# Side-chain changes in a nanobody designed against FliW

The target was the flagellar assembly factor FliW from Spirochaetota, possibly a single domain of it: MKIVTKAFGEIEISEKQKITVKDGLLGFEDIHDFVLLDFDEGSPFYWLQAEKIPEIAFLIVDPKLIIEDYELDVDAHDLEKLEIKNDEDMINFAIVTLNDNPAKTSVNLLGPIVINKVTHQAKQLISLSDKYSVRHPLLSQKEA

The starting binder was this nanobody: EVQLVESGGGLVQAGGSLRLSCVASGITYGLYYMAWYRQPPGNERDWVATIFDTNTFYADSVKGRFTVSRDNAKNTLYLQMNSLEPEDTATYYCWDVLRQIWGQGTLVTVSS

The predicted pose of the binder on its target:
């Protein structure tokens, strides 16, 4: 199936890439249908593209690549709503906020997106941990 | 395999101009979030310019003299450098932020 993206034009995707974000993302609560795009081999980033709105997409990253010991500490009721019973059934991502200086790019570790790998249902949750911030810098600053 | 290769560096007199290129190969999608950095001799790598989507941004030291641009039909990032000064002498690197890869660099030497 084909979708249109502002960043990459028209691209072909498979049904396995479709993600339904229940209740949407913060500030985009009316948009539920997304497509998860991976970049070329070796990239830690993914693109969460609104399926029907080319201009709306979110850069996301595996938070364990930012903080090695990152733990998903969220309300168990929210995990139940996603039908998540085991850690192996889920994947989580953190939204990246781009900066004009890439060394200042930051990651929202307080508002992870949690995806059920089987159902492809997702929600943006709120971490209960006091260890994480909404503007955590990327750990790769020396590589910049 | 994804690779970035810079070119266009060389020796130029103060006040002169150069255009650097960074050609990406082996990529699935086009270029989206790209930056130029430079490393003066004996110093740390400094940010120069960024392009993402249709927006461009510049370090204060190069604003008005340098222009970053992109041609996704050729998977190429450019840096137009005008009014060059000896302080611009450095190895210039392109950086693909989303793919987390650097080019190997191209040396620019600005003589007084």
């Amino acid at each position: 199936m084909k979708i249109v993206t502002k960043a990459f034009g028209e691209i072909e995707i498979s049904e396995k890439q479709k993600i339904t974000v229940k209740d949407g993302l913060l500030g985009f609560e009316d948009i539920h249908d997304f497509v998860l795009l991976d970049f070329d081999e070796g990239s830690p980033f993914y693109w969460l593209q609104a399926e029907k709105i080319p201009e709306i997409a979110f850069l996301i990253v595996d938070p364990k690549l930012i903080i090695e010991d990152y733990e998903l500490d969220v309300d168990a009721h929210d995990l139940e709503k996603l039908e998540i019973k085991n850690d192996e059934d889920m994947i989580n991502f953190a939204i990246v906020t781009l900066n004009d200086n890439p060394a200042k790019t930051s990651v929202n570790l307080l508002g992870p997106i949690v995806i059920n790998k089987v159902t492809h249902q997702a929600k943006q949750l709120i971490s209960l941990s006091d260890k994480y911030s909404v503007r955590h810098p990327l750990l790769s600053q020396k590589e910049a | 395999e994804v690779q970035l290769v810079e070119s266009g560096g060389g020796l130029v007199q103060a006040g002169g101009s150069l255009r650097l290129s960074c050609v990406a190969s082996g990529i699935t999608y086009g270029l989206y979030y790209m930056a130029w950095y430079r490393q003066p001799p004996g110093n740390e790598r400094d940010w120069v310019a960024t392009i993402f989507d249709t927006n461009t941004f510049y370090a204060d030291s190069v604003k008005g003299r340098f222009t970053v641009s992109r041609d996704n039909a050729k998977n190429t990032l450019y840096l137009q450098m005008n009014s060059l000064e000896p302080e611009d002498t450095a190895t210039y690197y392109c950086w693909d932020v989303l793919r987390q890869i650097w080019g190997q660099g191209t040396l620019v030497t600005v003589s007084s």

The site combined a hydrophobic patch, including the target's Phe8, Phe39, Phe45, Trp47 and Leu59, with acidic Asp40 and a stretch from Leu98 to Pro102. All three of the nanobody's binding loops, CDR1, CDR2 and CDR3, reached it. We number each chain sequentially, without an antibody numbering scheme. All structures and outcomes here were computed, and none was measured.

## Leu98 to Thr

Changing Leu98 to Thr in CDR3 left predicted binding about the same. Threonine still touched the target's Phe39 and Leu59, but the backbone hydrogen bond to its Ser43 disappeared. The pose shifted, bringing binder Tyr29 against target Leu37, which may have compensated. The starting design remained the running best.

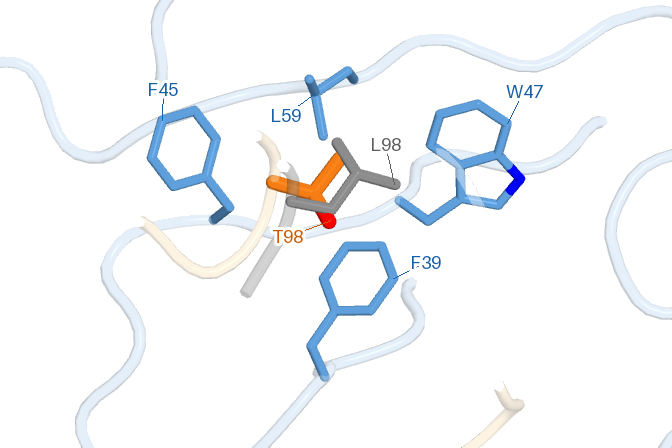
Leu98 to Thr near target Phe39 and Leu59, with the old side chain gray, the new one orange and the target's residues blue. In every panel, a dashed line is a polar contact in that particular model; the description keeps to bonds found in a majority of the models.

## Tyr32 to His

Changing Tyr32 to His in CDR1 gave a poorer predicted binder. Tyrosine had rested against the target's Ala7, Phe8 and Trp47, and the variant could not be placed reliably. A smaller, more polar ring probably suited this greasy surface less well.

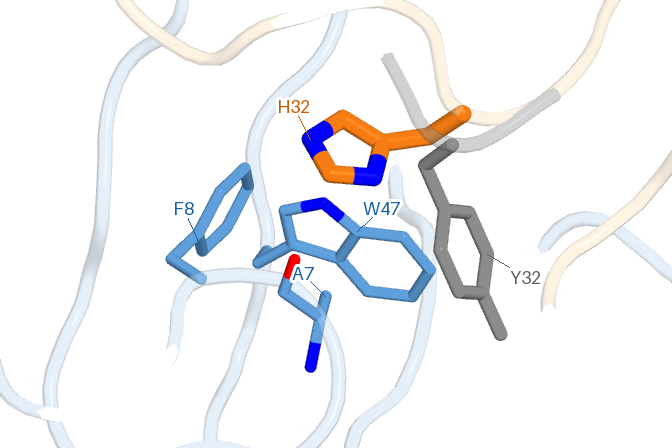
Tyr32 to His beside target Ala7, Phe8 and Trp47.

## Phe52 to Tyr and Val97 to Arg

The calculation disfavored Phe52 to Tyr in CDR2 combined with Val97 to Arg in CDR3. Phenylalanine had only grazed target Asn99, while valine had leaned on target Pro102. No dependable pose emerged. A long, charged arginine may have fitted that nonpolar spot badly, but neither change was tested alone.

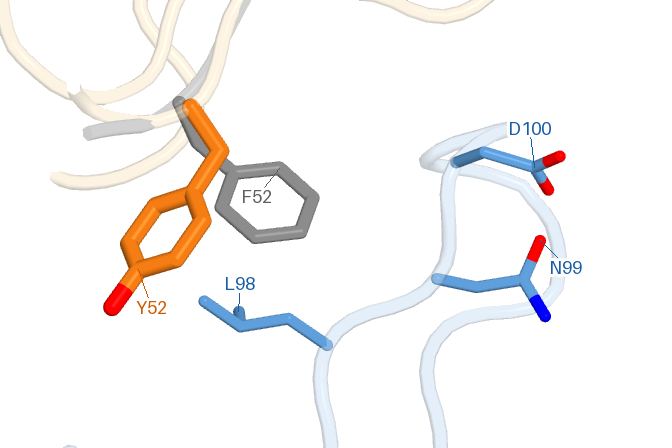
Phe52 to Tyr near target Leu98, Asn99 and Asp100, with the variant laid onto the earlier pose.

## Asp53 to Arg

With Asp53 changed to Arg in CDR2, the nanobody was a poorer predicted binder. Aspartate had formed a salt bridge with target Lys6. The variant's pose was uncertain, but reversing the charge presumably turned attraction into repulsion.

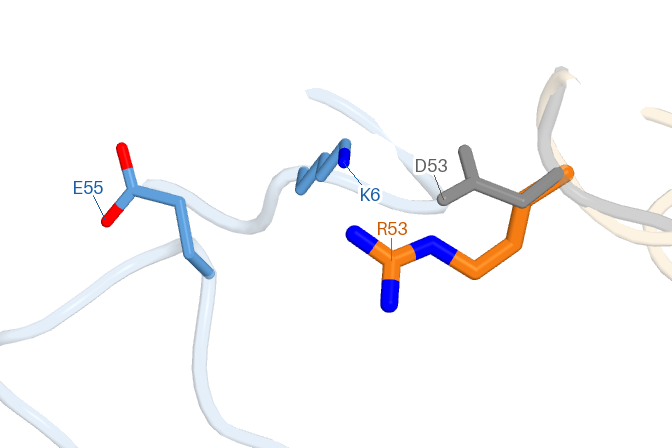
Asp53 to Arg near target Lys6 and Glu55, with the variant laid onto the earlier pose.

## Thr28 to Lys and Leu98 to Pro

Thr28 to Lys in CDR1, together with Leu98 to Pro, was favored and became the running best. Lysine gave up threonine's side-chain hydrogen bond to target Asp40, kept the backbone one, and formed a salt bridge with target Asp38. Proline retained leucine's contacts with target Phe39, Leu59 and Ser43, and the pose shifted, again bringing binder Tyr29 to target Leu37. The new charge pair or a stiffer CDR3 could have helped, and we cannot separate them.

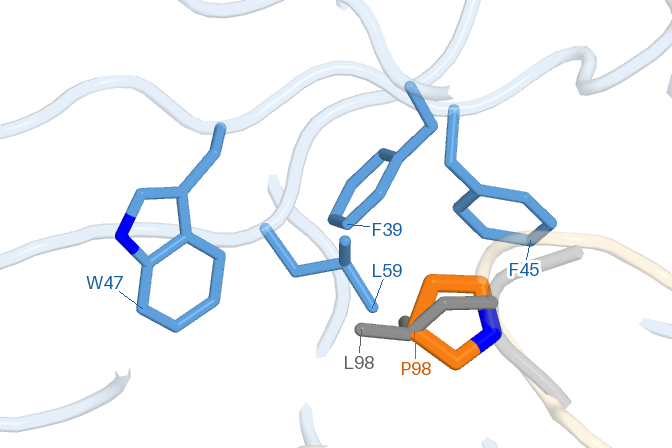
Leu98 to Pro among target Phe39, Phe45, Trp47 and Leu59.

## Leu31 to Ile and Asp53 to Asn

Pairing Leu31 to Ile in CDR1 with Asp53 to Asn produced a poorer predicted binder. Position 31 stayed at the fringe, near target Ala7. Asparagine lost the salt bridge to target Lys6 and lay against Ala7 and Trp47 instead. Alongside the arginine result, this suggested that the negative charge mattered, though isoleucine may have contributed.

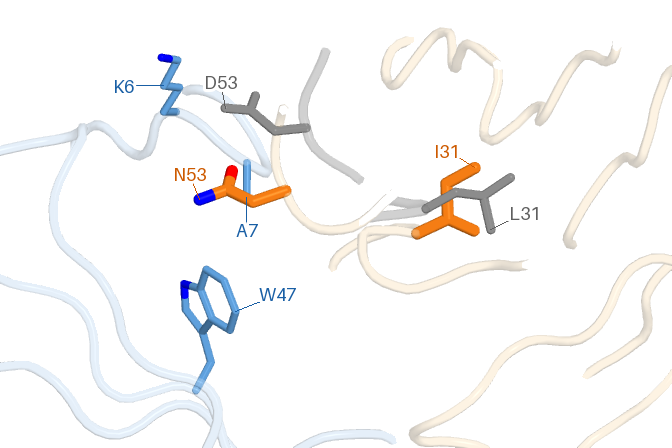
Asp53 to Asn and Leu31 to Ile near target Lys6, Ala7 and Trp47.

## Tyr33 to Asn and Phe57 to Tyr

Tyr33 to Asn in CDR1, with Phe57 to Tyr in CDR2, was strongly disfavored. Tyr33 had touched target Leu98 and Pro102 and hydrogen-bonded to Asn99 and Thr105, while Phe57 had lain against target Asp100. The variant found no reliable placement. Losing the large ring at 33 seemed the likelier cause, although the changes came together.

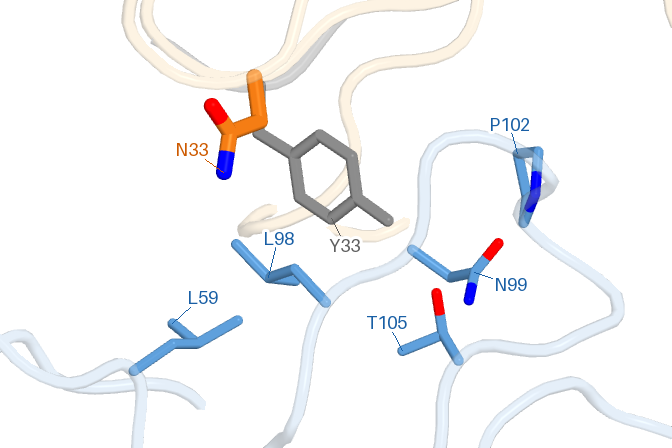
Tyr33 to Asn near target Leu98, Asn99, Pro102 and Thr105.

## Val97 to Leu

Changing Val97 to Leu made a far better predicted binder and a new running best. Where valine had touched target Pro102, leucine reached the target's Phe45, Leu98 and Leu138. Its extra length probably filled a hydrophobic hollow, outweighing the loss of hydrogen bonds to target Thr105 and Asn101 elsewhere.

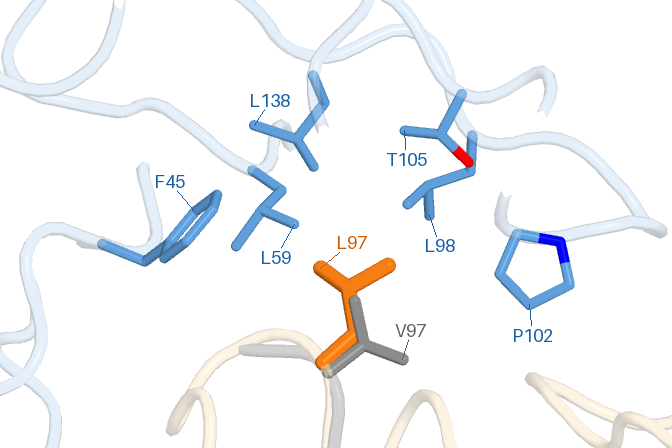
Val97 to Leu among target Phe45, Leu98, Pro102 and Leu138.

## Tyr32 to Phe and Gln100 to Leu

The calculation favored Tyr32 to Phe with Gln100 to Leu in CDR3, and both were carried forward. Phenylalanine let go of target Ala7 but stayed against the target's Phe8, Trp47 and Leu98. Leucine covered target Pro44 and Phe45, as glutamine had. Both changes removed polar groups from nonpolar surroundings, a plausible benefit that we cannot assign to either alone.

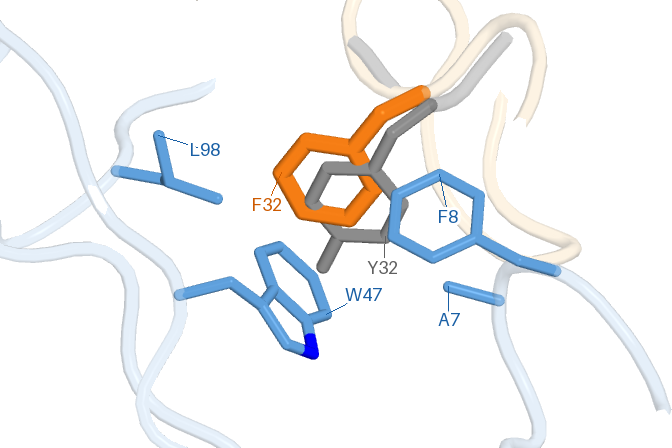
Tyr32 to Phe beside target Ala7, Phe8, Trp47 and Leu98.

## Thr50 to Ile and Phe57 to Asn

Thr50 to Ile and Phe57 to Asn, both in CDR2, yielded a poorer predicted binder. Isoleucine touched target Pro102 but could not keep threonine's hydrogen bond to the backbone of target Asp100. Asparagine made such a bond instead, while binder Tyr33 and Tyr37 lost contact with Pro102. Moving the bond apparently did not repay the disturbed packing.

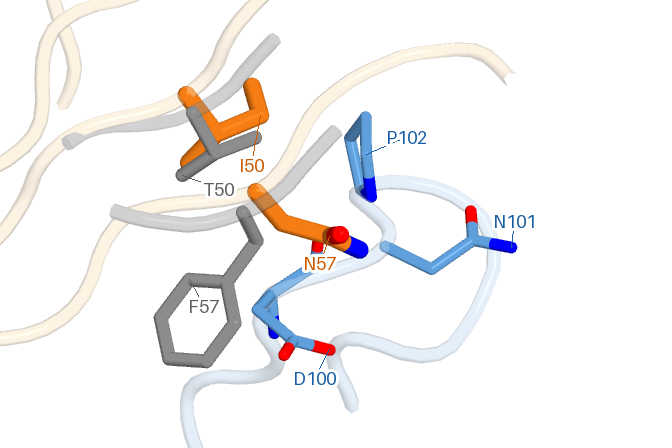
Thr50 to Ile and Phe57 to Asn beside target Asp100, Asn101 and Pro102.

## Arg99 to Ile

Arg99 to Ile in CDR3 was disfavored. Isoleucine touched target Phe39 and Asp40, but arginine's salt bridge to Asp40 was gone. Here the charge pair seemed worth more than added nonpolar contact.

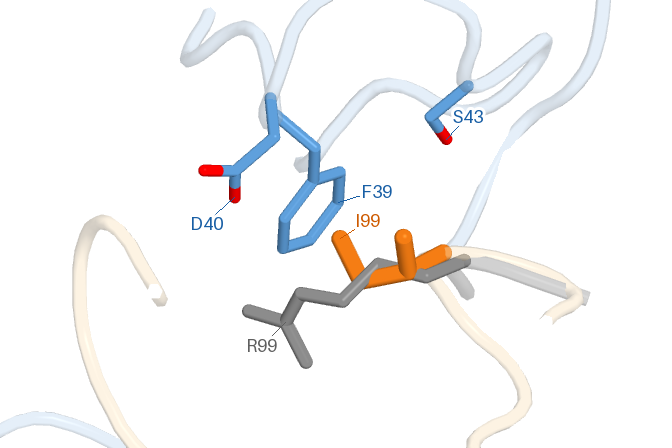
Arg99 to Ile near target Phe39, Asp40 and Ser43.

## Tyr29 to Pro

Changing Tyr29 to Pro in CDR1 left a far poorer predicted binder. Tyrosine had nestled among target Phe8, Ile11, Leu37 and Phe39 and hydrogen-bonded to the backbone of Asp38. Proline held no consistent contact, and binder Leu97 and Leu100 also lost some packing. The ring had probably anchored the loop.

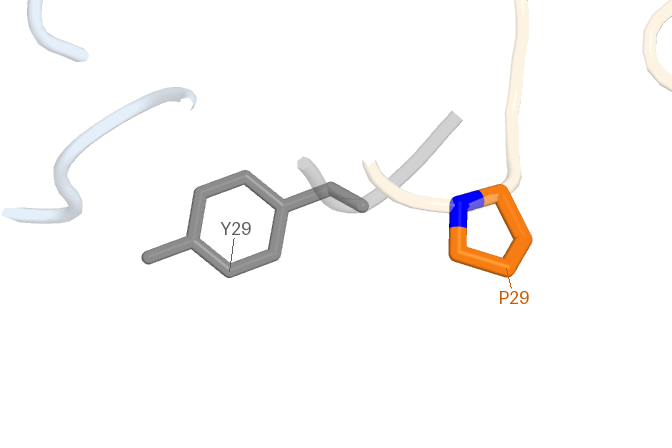
Tyr29 to Pro, with the old binder laid onto the new pose and no target residue close enough to be drawn.

## Lys28 to Thr and Tyr33 to Leu

Returning Lys28 to Thr while changing Tyr33 to Leu was heavily disfavored. Threonine regained its side-chain bond to target Asp40 but gave up the salt bridge to Asp38. Leucine kept target Leu98 while losing Pro102 and the hydrogen bond to Asn99. Either loss could have mattered.

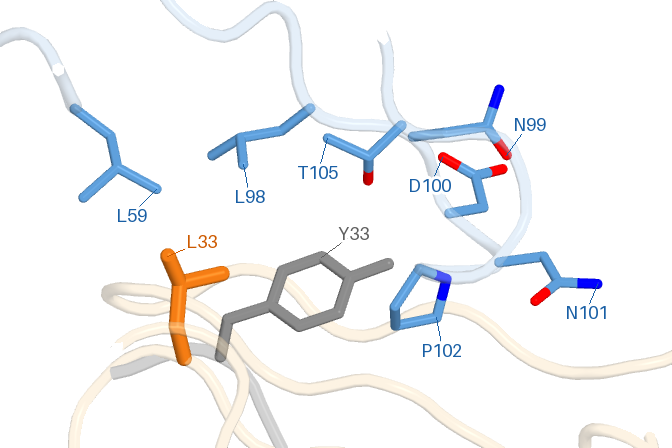
Tyr33 to Leu near target Leu98, Asn99 and Pro102.

## Tyr29 to Pro and Leu100 to Phe

Tyr29 to Pro combined with Leu100 to Phe was a much poorer predicted binder. With no trustworthy pose, we could not see whether phenylalanine kept leucine's hold on target Pro44 and Phe45. Proline alone had already been very costly, so this said little about position 100.

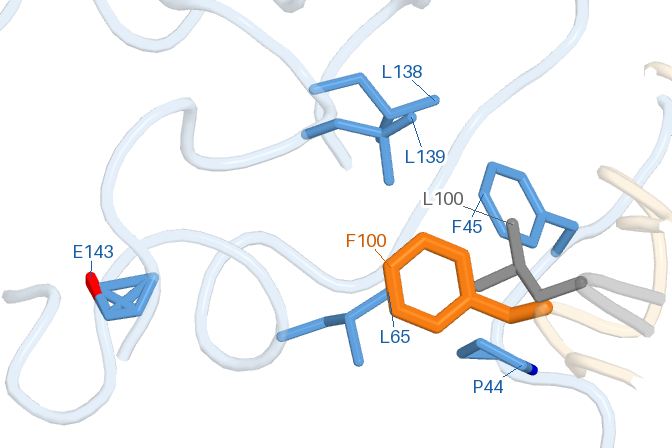
Leu100 to Phe near target Pro44, Phe45, Leu138 and Leu139.

## Tyr29 to Ser

The calculation strongly disfavored Tyr29 to Ser. Serine made a backbone hydrogen bond to target Asp40 but none of tyrosine's hydrophobic contacts, and binder Phe32 lost target Phe8. Since serine lacks proline's backbone constraint, the missing ring was the likelier explanation for both results.

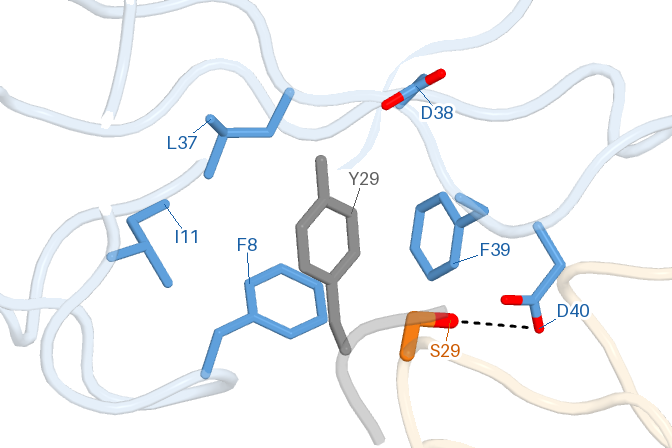
Tyr29 to Ser near target Phe8, Ile11, Leu37, Phe39 and Asp40.

## Leu100 to Val

Shortening Leu100 to Val gave a poorer predicted binder. Valine kept target Phe45 but no longer reached Pro44, suggesting that length mattered as well as hydrophobicity.

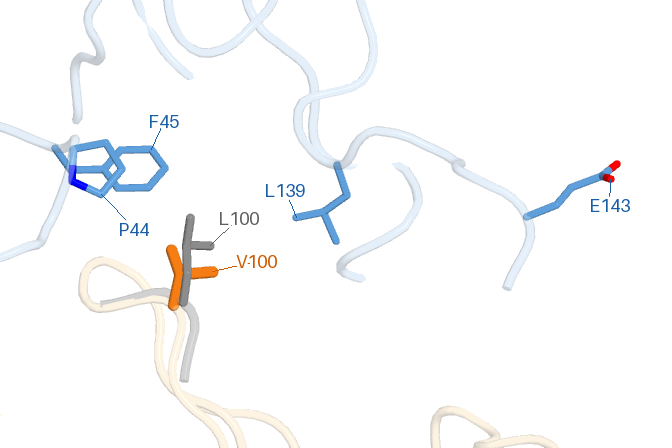
Leu100 to Val beside target Pro44 and Phe45.

## The design and its target

The best design carried Thr28 to Lys, Tyr32 to Phe, Val97 to Leu, Leu98 to Pro and Gln100 to Leu. It was a far better predicted binder than the start, with a confidently modelled interface.

Its sequence was: EVQLVESGGGLVQAGGSLRLSCVASGIKYGLFYMAWYRQPPGNERDWVATIFDTNTFYADSVKGRFTVSRDNAKNTLYLQMNSLEPEDTATYYCWDLPRLIWGQGTLVTVSS

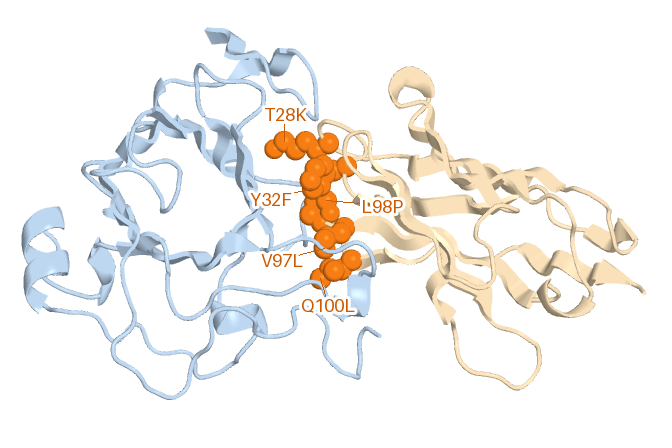
The final complex, with the target pale blue, the binder pale orange and side chains that differ from the start as orange spheres.

So what did this target want? The predictions favored nonpolar side chains with enough reach to cover its hydrophobic patch. The clearest cases on the binder were Tyr29 against target Phe8, Ile11, Leu37 and Phe39, and Leu97 against target Phe45, Leu59 and Leu138. Leucine also suited position 100, and a largely nonpolar ring suited 32. Tyr33 looked worth keeping, though it was never changed alone, while position 98 tolerated several side chains.

Around that patch, the predictions favored complementary charges: binder Asp53 for target Lys6, binder Arg99 for target Asp40 and, less certainly, binder Lys28 for target Asp38. They argued against removing the ring at 29, putting histidine at 32, shortening the leucines at 97 and 100, or giving up those charge pairs.